The target is a thiol-disulfide isomerase-like thioredoxin from Campylobacterota, or possibly one domain of it.

Target sequence: MKFWLTLFVSCSILFFQGCSSDKKRKDEDKNMSSPQTLKREKITLQDVYGKSIQANPTEKGFTFSGFENKVVLVNFFTTWCPPCKAEIPHLINLQEKYKEHFVIISVLLEENKSNEEIQSFIKFNAINYIITNGPENFEFAKNVGGVKNIPFMFLYDRNGNYSTHYVGAIPEEMIDADIKKVL

Starting minibinder sequence: DTYYFDPDGNATFSKEDVNDEFTSFSLTLYDDNGNEVFTTWMWVFKDGLDDEEVYEIRDYFYRIYRRLRRLLR

Everything said here about binding comes from computed structures and predicted outcomes, not from measurement.

## Variant 1: position 53

With leucine in place of Glu53, in the binder's first helix, the variant ranks about the same as the starting design, which is our baseline until something improves on it.

Glu53 forms a salt bridge with the target's Lys148, whereas leucine finds no lasting partner. The binder also shifts, bringing its Phe22 against target Ile150 and its Val44 against target Asn149. Either the salt bridge is worth little or the new packing offsets its loss. Glu53 stays.

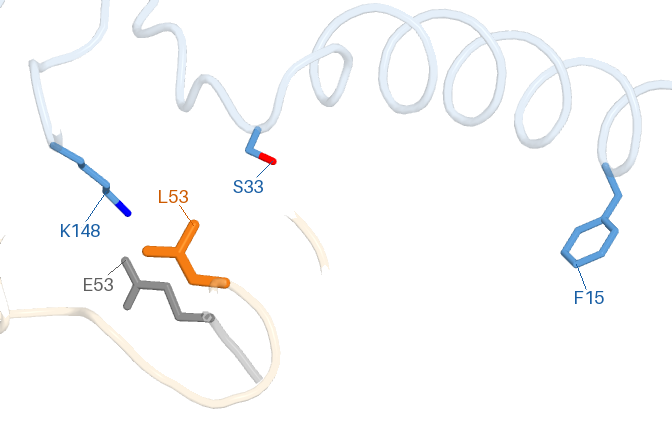
Leucine in place of Glu53, near target Lys148, with the old side chain in gray, the new one in orange and target residues in blue. Here and below, any dashes link polar atoms that lie close in one sampled model; a bond that most other predictions lack is treated as absent in the text.

## Variant 2: position 42

Next comes threonine in place of Met42, on the binder's fourth strand. Predicted binding is much stronger.

Methionine lies against Asn149, Val167 and Gly168 of the target. Threonine keeps the Val167 contact and adds hydrogen bonds to Asn149 and the backbone of Ile150. Elsewhere, binder Val44 meets target Asn149, and binder Tyr60 meets target Tyr166. Threonine favors strand geometry and offers both a hydroxyl and a methyl group, which probably suits a site where polar and nonpolar groups sit together. This variant becomes the baseline.

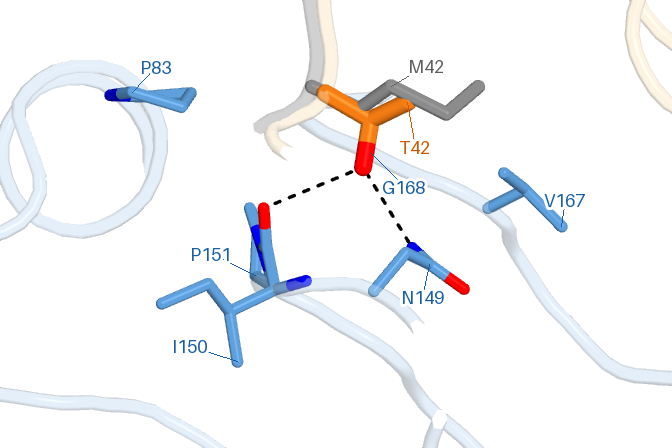
Threonine in place of Met42, with target Asn149, Ile150, Val167 and Gly168.

## Variant 3: position 68

Phenylalanine in place of Leu68, in the binder's helix, leaves the ranking essentially unchanged.

In the baseline, leucine touches both Pro171 and Met174 of the target, while the ring reaches only Met174. This nonpolar patch seems to accept either side chain, with no benefit here from the extra bulk. The substitution is not kept.

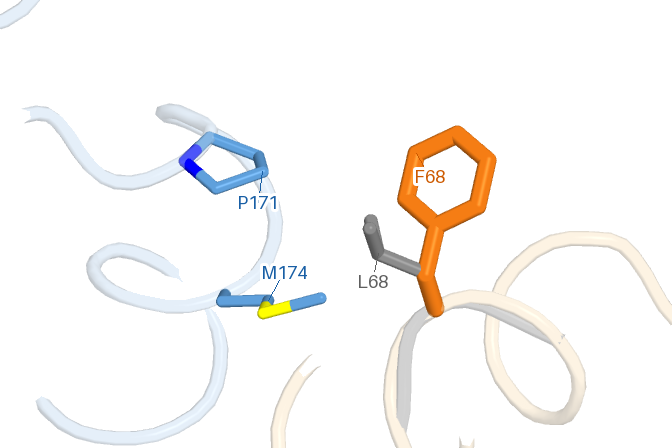
Phenylalanine in place of Leu68, with target Pro171 and Met174 and the old binder superimposed on the new pose.

## Variant 4: position 67

A variant with serine in place of the binder's Arg67 is far inferior by the score.

Arginine extends from the helix to rest on target Met174 and form a salt bridge with Asp178, although its charge also comes near the like charge of Lys181. Serine retains only the Met174 contact. So small a side chain may cover too little of the target's helix, but this comparison cannot separate the loss of size from the loss of charge. Arg67 remains.

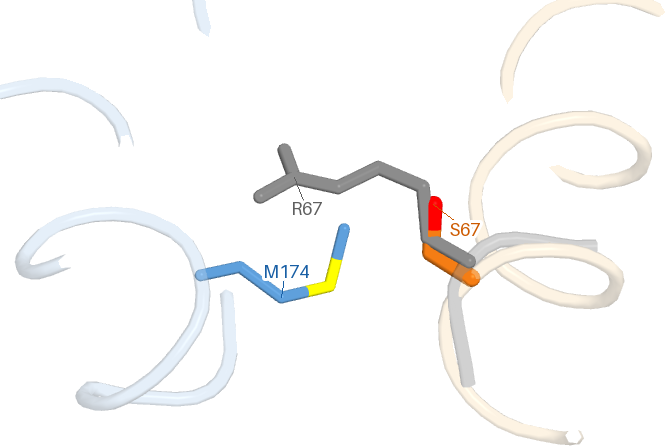
Serine in place of Arg67, with target Met174 and the old binder superimposed on the new pose.

## Variant 5: position 60

Putting tryptophan in place of the binder's Tyr60 has no appreciable predicted effect.

Both residues hydrogen-bond to the backbone of target Val167 and lie against Tyr166 and Val167. As the pose adjusts, tryptophan gains His165 and gives up Ile170. The exchange looks even, presumably because each offers an aromatic surface and a hydrogen-bond donor to the target's strand. The baseline keeps tyrosine.

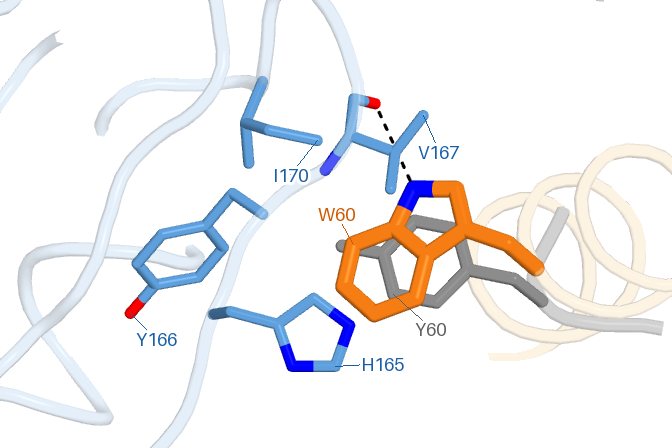
Tryptophan in place of Tyr60, with target His165, Tyr166, Val167 and Ile170.

## Variant 6: position 45

With asparagine in place of Phe45, on the fourth strand, the binder is predicted to bind worse.

Phenylalanine rests against target Lys148, and their backbones share a hydrogen bond. Asparagine only grazes that lysine, and added packing between binder Thr42 and target Asn149 does not make up the difference. Notice that changing a side chain can cost a backbone bond. The ring may steady the strand by leaning on the lysine's hydrocarbon stem. The substitution is dropped.

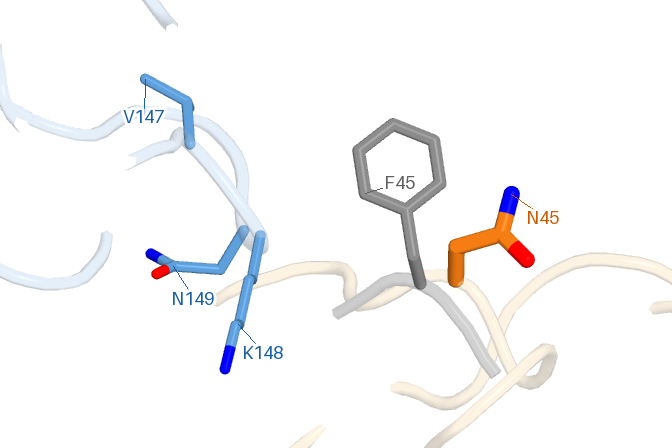
Asparagine in place of Phe45, with target Val147, Lys148 and Asn149.

## Variant 7: position 43

Aspartate in place of Trp43, on the same binder strand, ranks far worse.

Tryptophan covers the target's Trp80, Pro82 and Pro83 while its backbone bonds to that of Ile150. With aspartate, the prediction cannot place the binder reliably, so there are no new contacts to interpret. A small charged group is probably a poor match for these rings, and the lost pose suggests that Trp43 is an anchor. It stays.

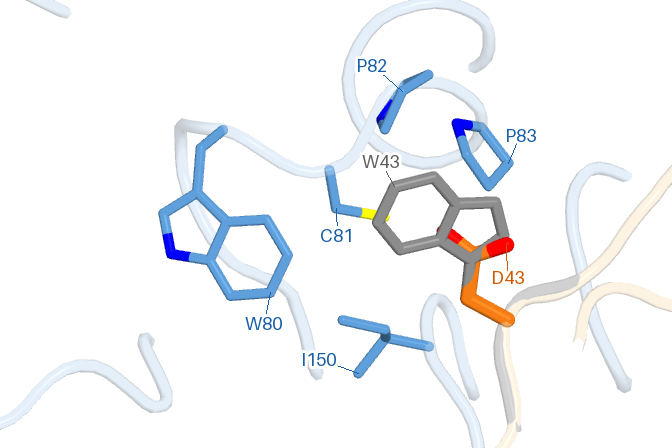
Aspartate in place of Trp43, with the variant overlaid on the earlier pose beside target Trp80, Pro82, Pro83 and Ile150.

## Variant 8: positions 38, 41, 45 and 47

This variant has tryptophan in place of Phe38, phenylalanine in place of Trp41, asparagine in place of Phe45 and methionine in place of Asp47. Together, their predicted effect is negative.

Binder residue 38 still touches target Pro171, and loop residue 47 has no stable target contact in either form. Phe41 preserves the backbone bond to target Ala169 and the packing on Pro82 and Pro83, but no longer reaches Ala86. Asn45 again loses its hold on Lys148. Target Asn149 also loses its hydrogen bond with binder Thr42 and its contact with binder Val44. Since Asn45 ranks worse on its own, it could account for the decline, leaving the other substitutions unresolved. None is retained.

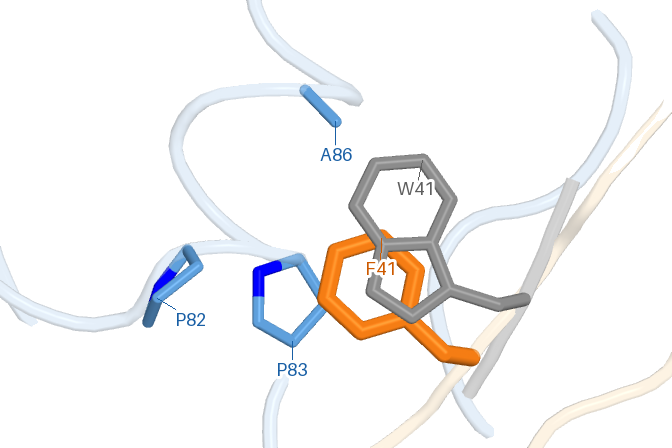
Phenylalanine in place of Trp41, with target Pro82, Pro83 and Ala86.

## Variant 9: position 45

Tyrosine in place of the binder's Phe45 gives a design that is superior by the score.

Like phenylalanine, tyrosine lies against target Lys148 and maintains the backbone hydrogen bond, consistent with a preference for a ring here. The contacts are the same, so they do not explain the advantage of the hydroxyl. Tyr45 joins Thr42 in the baseline.

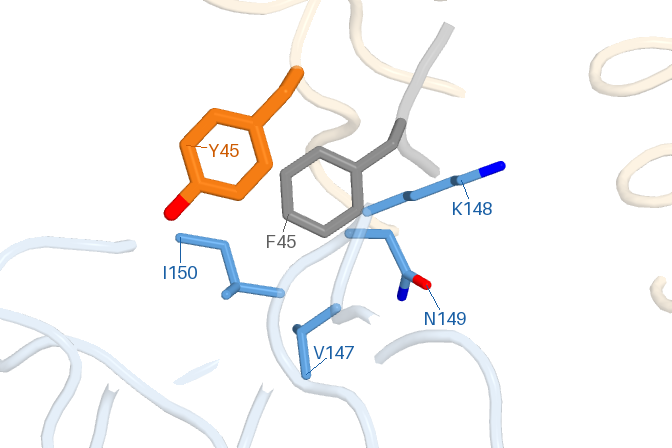
Tyrosine in place of Phe45, with target Val147, Lys148, Asn149 and Ile150.

## Variant 10: position 59

With alanine in place of Asp59, in the binder's helix, predicted binding is about the same.

Neither residue has a persistent contact with the target, which is probably why removing the charge matters so little. The baseline is unchanged.

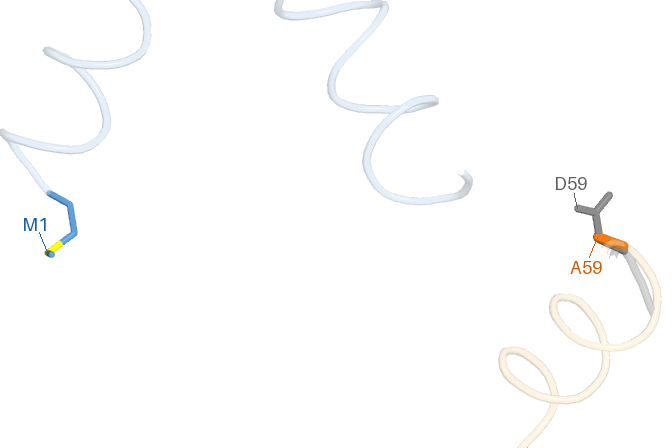
Alanine in place of Asp59, with target Met1.

## Variant 11: position 61

The variant carrying tyrosine in place of Phe61, also in the helix, is predicted to bind better.

Phenylalanine only brushes target Val167. Tyrosine forms a hydrogen bond to that residue's backbone, and the pose shifts. The likely lesson is that a ring near an exposed strand edge can benefit from a polar tip. Tyr61 is carried forward.

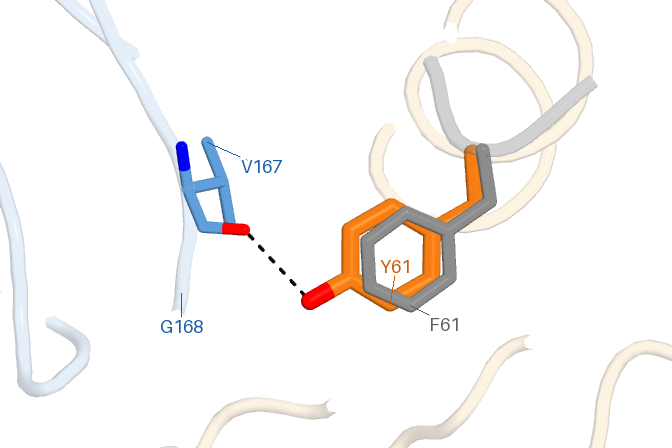
Tyrosine in place of Phe61, with target Val167 and Gly168.

## Variant 12: positions 22, 45, 53 and 71

Here the binder receives tyrosine in place of Phe22, arginine in place of Tyr45, lysine in place of Glu53 and tyrosine in place of Leu71. Predicted binding is much weaker.

Tyr22 preserves the contacts with target Trp80 and Ile150. Arg45 keeps the backbone bond to target Lys148 but not the packing, and Lys53 loses the salt bridge to that residue, merely skimming Asn149. Leu71 sits against target Glu173 and Met174, whereas Tyr71 makes only faint contact with Glu173 and Ala177. The binder moves, and its Thr42 loses the hydrogen bond to Asn149. Adding positive charges near Lys148 is a plausible liability, but no single substitution can be blamed. The baseline stands.

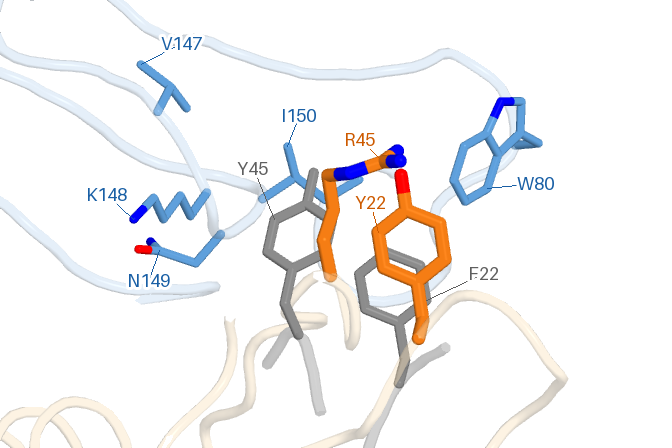
Arginine in place of Tyr45 and tyrosine in place of Phe22, with target Trp80, Lys148, Asn149 and Ile150.

## Variant 13: positions 39, 40, 64 and 68

Now take leucine in place of Thr39, methionine in place of Thr40, methionine in place of Ile64 and phenylalanine in place of Leu68. The combination ranks better.

On the binder's strand, Leu39 reaches target Pro171, where threonine has no regular contact. Met40 trades a hydrogen bond to the Ala169 backbone for packing against Ile170 and Pro171. On the helix, Met64 adds target Tyr166 to the existing Ile170 and Met174 contacts, and Phe68 touches Pro171 and Met174 as leucine does. In the shifted pose, binder Leu71 gains Ala177 and binder Phe38 leaves Pro171.

Fuller coverage of this nonpolar patch probably explains the gain. The credit belongs to the group, and Phe68 alone makes no real difference in an earlier baseline. All four substitutions are kept.

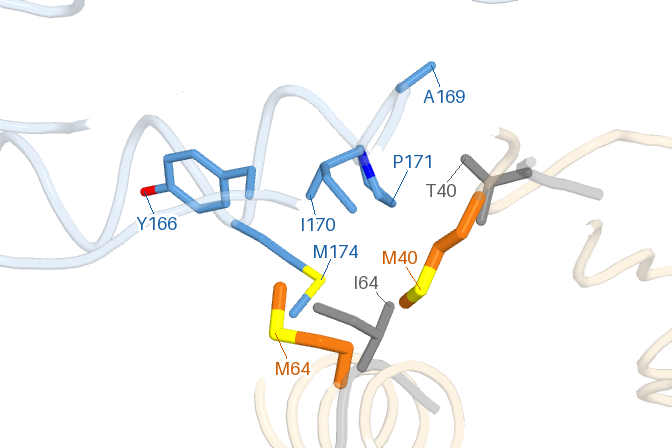
Methionine in place of both Ile64 and Thr40, with target Tyr166, Ala169, Ile170, Pro171 and Met174.

## Variant 14: position 48

Phenylalanine in place of Gly48, in a binder loop, ranks level with the baseline.

Glycine has no settled contact with the target, while the ring reaches Lys148 and the pose changes. An added contact need not improve a design, and here its value may be offset by the loss of glycine's backbone freedom. Gly48 stays.

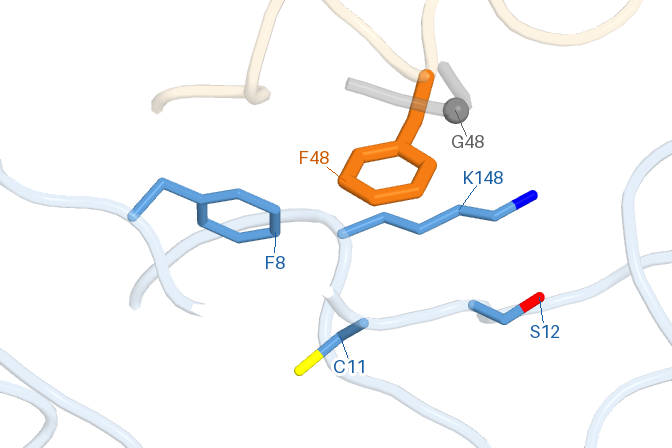
Phenylalanine in place of Gly48, with target Phe8, Cys11, Ser12 and Lys148.

## Variant 15: position 59

The predicted effect of glutamate in place of the binder's Asp59 is neutral.

The longer acid still finds no consistent target partner. Together with the alanine result, this suggests that position 59 contributes little to the interface. Aspartate is retained.

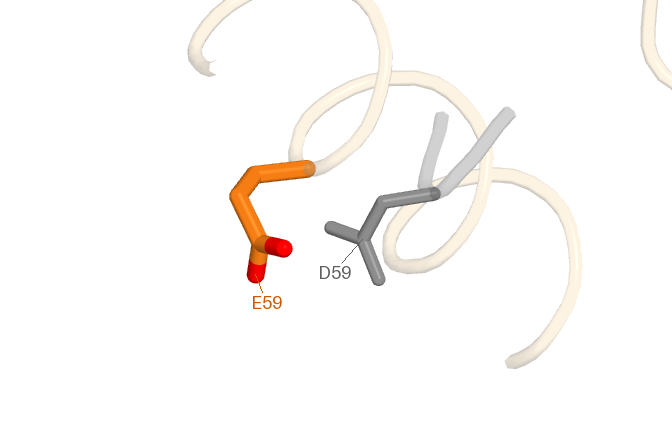
Glutamate in place of Asp59, with no target residue near enough to show.

## Variant 16: positions 22, 39, 67 and 71

This binder has valine in place of Phe22, methionine in place of Leu39, valine in place of Arg67 and phenylalanine in place of Leu71. It is predicted to bind far worse.

Val22 loses target Trp80 and Ile150, and Met39 only lightly touches Ala169 and Pro171. Val67 still meets Met174 but lacks arginine's salt bridge to Asp178 and the hydrogen bond that arginine makes to the Met174 backbone in this baseline. Phe71 keeps Ala177 while losing Glu173 and Met174. Binder Phe38 returns to Pro171, but binder Met64 leaves Tyr166. The result echoes that of serine at 67, although the losses are too widespread to assign a cause. Nothing is carried forward.

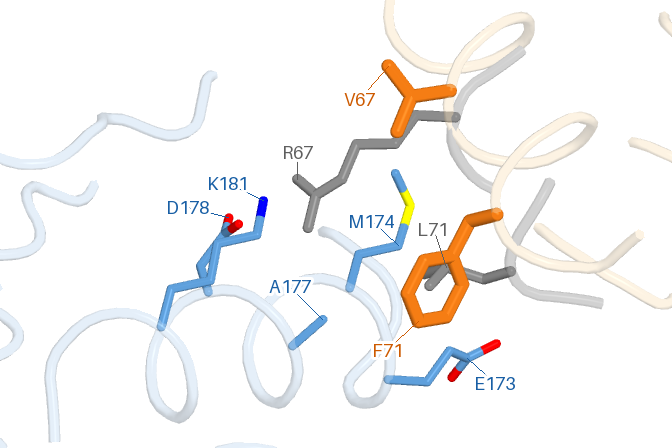
Valine in place of Arg67 and phenylalanine in place of Leu71, with target Glu173, Met174, Ala177, Asp178 and Lys181.

## Variant 17: position 5

With isoleucine in place of Phe5, in a loop near the binder's N terminus, the design is comparable by the score.

Neither side chain engages the target in a sustained way, so the interface appears indifferent to the exchange. Phe5 remains.

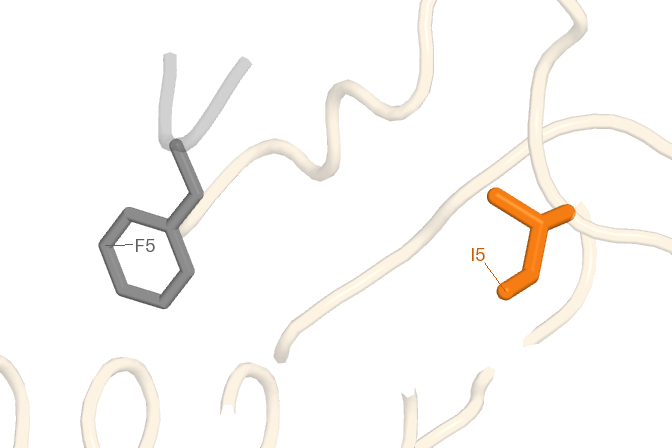
Isoleucine in place of Phe5, with the old binder superimposed on the new pose and no target residue near enough to show.

## Variant 18: position 67

Histidine in place of the binder's Arg67 is predicted to bind about as well as the baseline.

Histidine keeps the packing on target Met174. It gives up the backbone hydrogen bond and the Asp178 salt bridge, but also removes the like charge near Lys181. The salt bridge thus appears dispensable in this design. Serine avoids Lys181 too, yet ranks far worse, so sufficient bulk may be what arginine and histidine share, though the serine comparison uses an earlier baseline. Arg67 is kept.

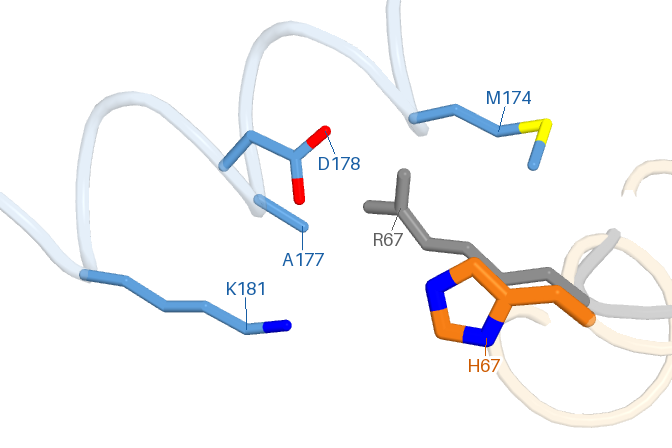
Histidine in place of Arg67, with target Met174, Ala177, Asp178 and Lys181.

## What the predictions favor

The best design is variant 13, which carries Leu39, Met40, Thr42, Tyr45, Tyr61, Met64 and Phe68. It ranks far better than the starting design, and its interface is predicted with confidence.

Final sequence: DTYYFDPDGNATFSKEDVNDEFTSFSLTLYDDNGNEVFLMWTWVYKDGLDDEEVYEIRDYYYRMYRRFRRLLR

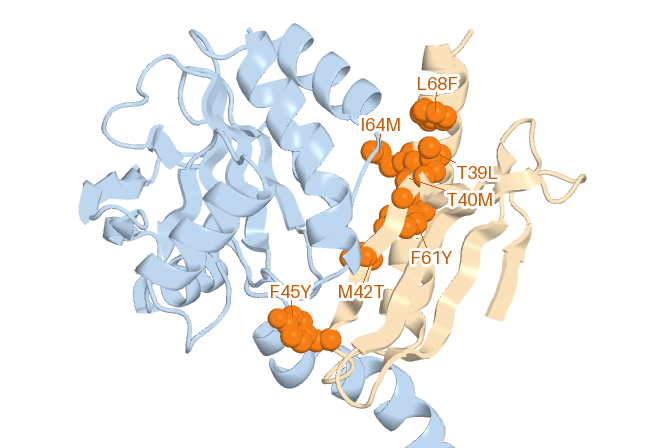
The whole final complex, with the target in pale blue, the binder in pale orange and the side chains that differ from the start as orange spheres.

The predictions favor a binder strand whose positions 41, 43 and 45 form backbone hydrogen bonds with target Ala169, Ile150 and Lys148. Large aromatics at binder positions 41 and 43, supported by Phe22, cover the target's Trp80, Pro82 and Pro83. Position 42 favors threonine, which can bond to target Asn149 and Ile150, and position 45 favors a ring, with tyrosine the best of those tried.

On the binder's helix, aromatics with hydrogen-bond donors at 60 and 61 suit the backbone of target Val167. Nonpolar side chains at binder positions 39, 40, 64, 68 and 71 collectively cover the patch around target Ile170, Pro171 and Met174. Position 67 accepts arginine or histidine against Met174, while positions 5, 48 and 59 offer no gain with the residues tried.

In the binder, the predictions argue against aspartate at 43, asparagine at 45 and serine at 67. More tentatively, since the evidence comes from combined substitutions, they also disfavor adding positive charge near target Lys148 and shrinking the side chain that covers target Trp80 from binder position 22.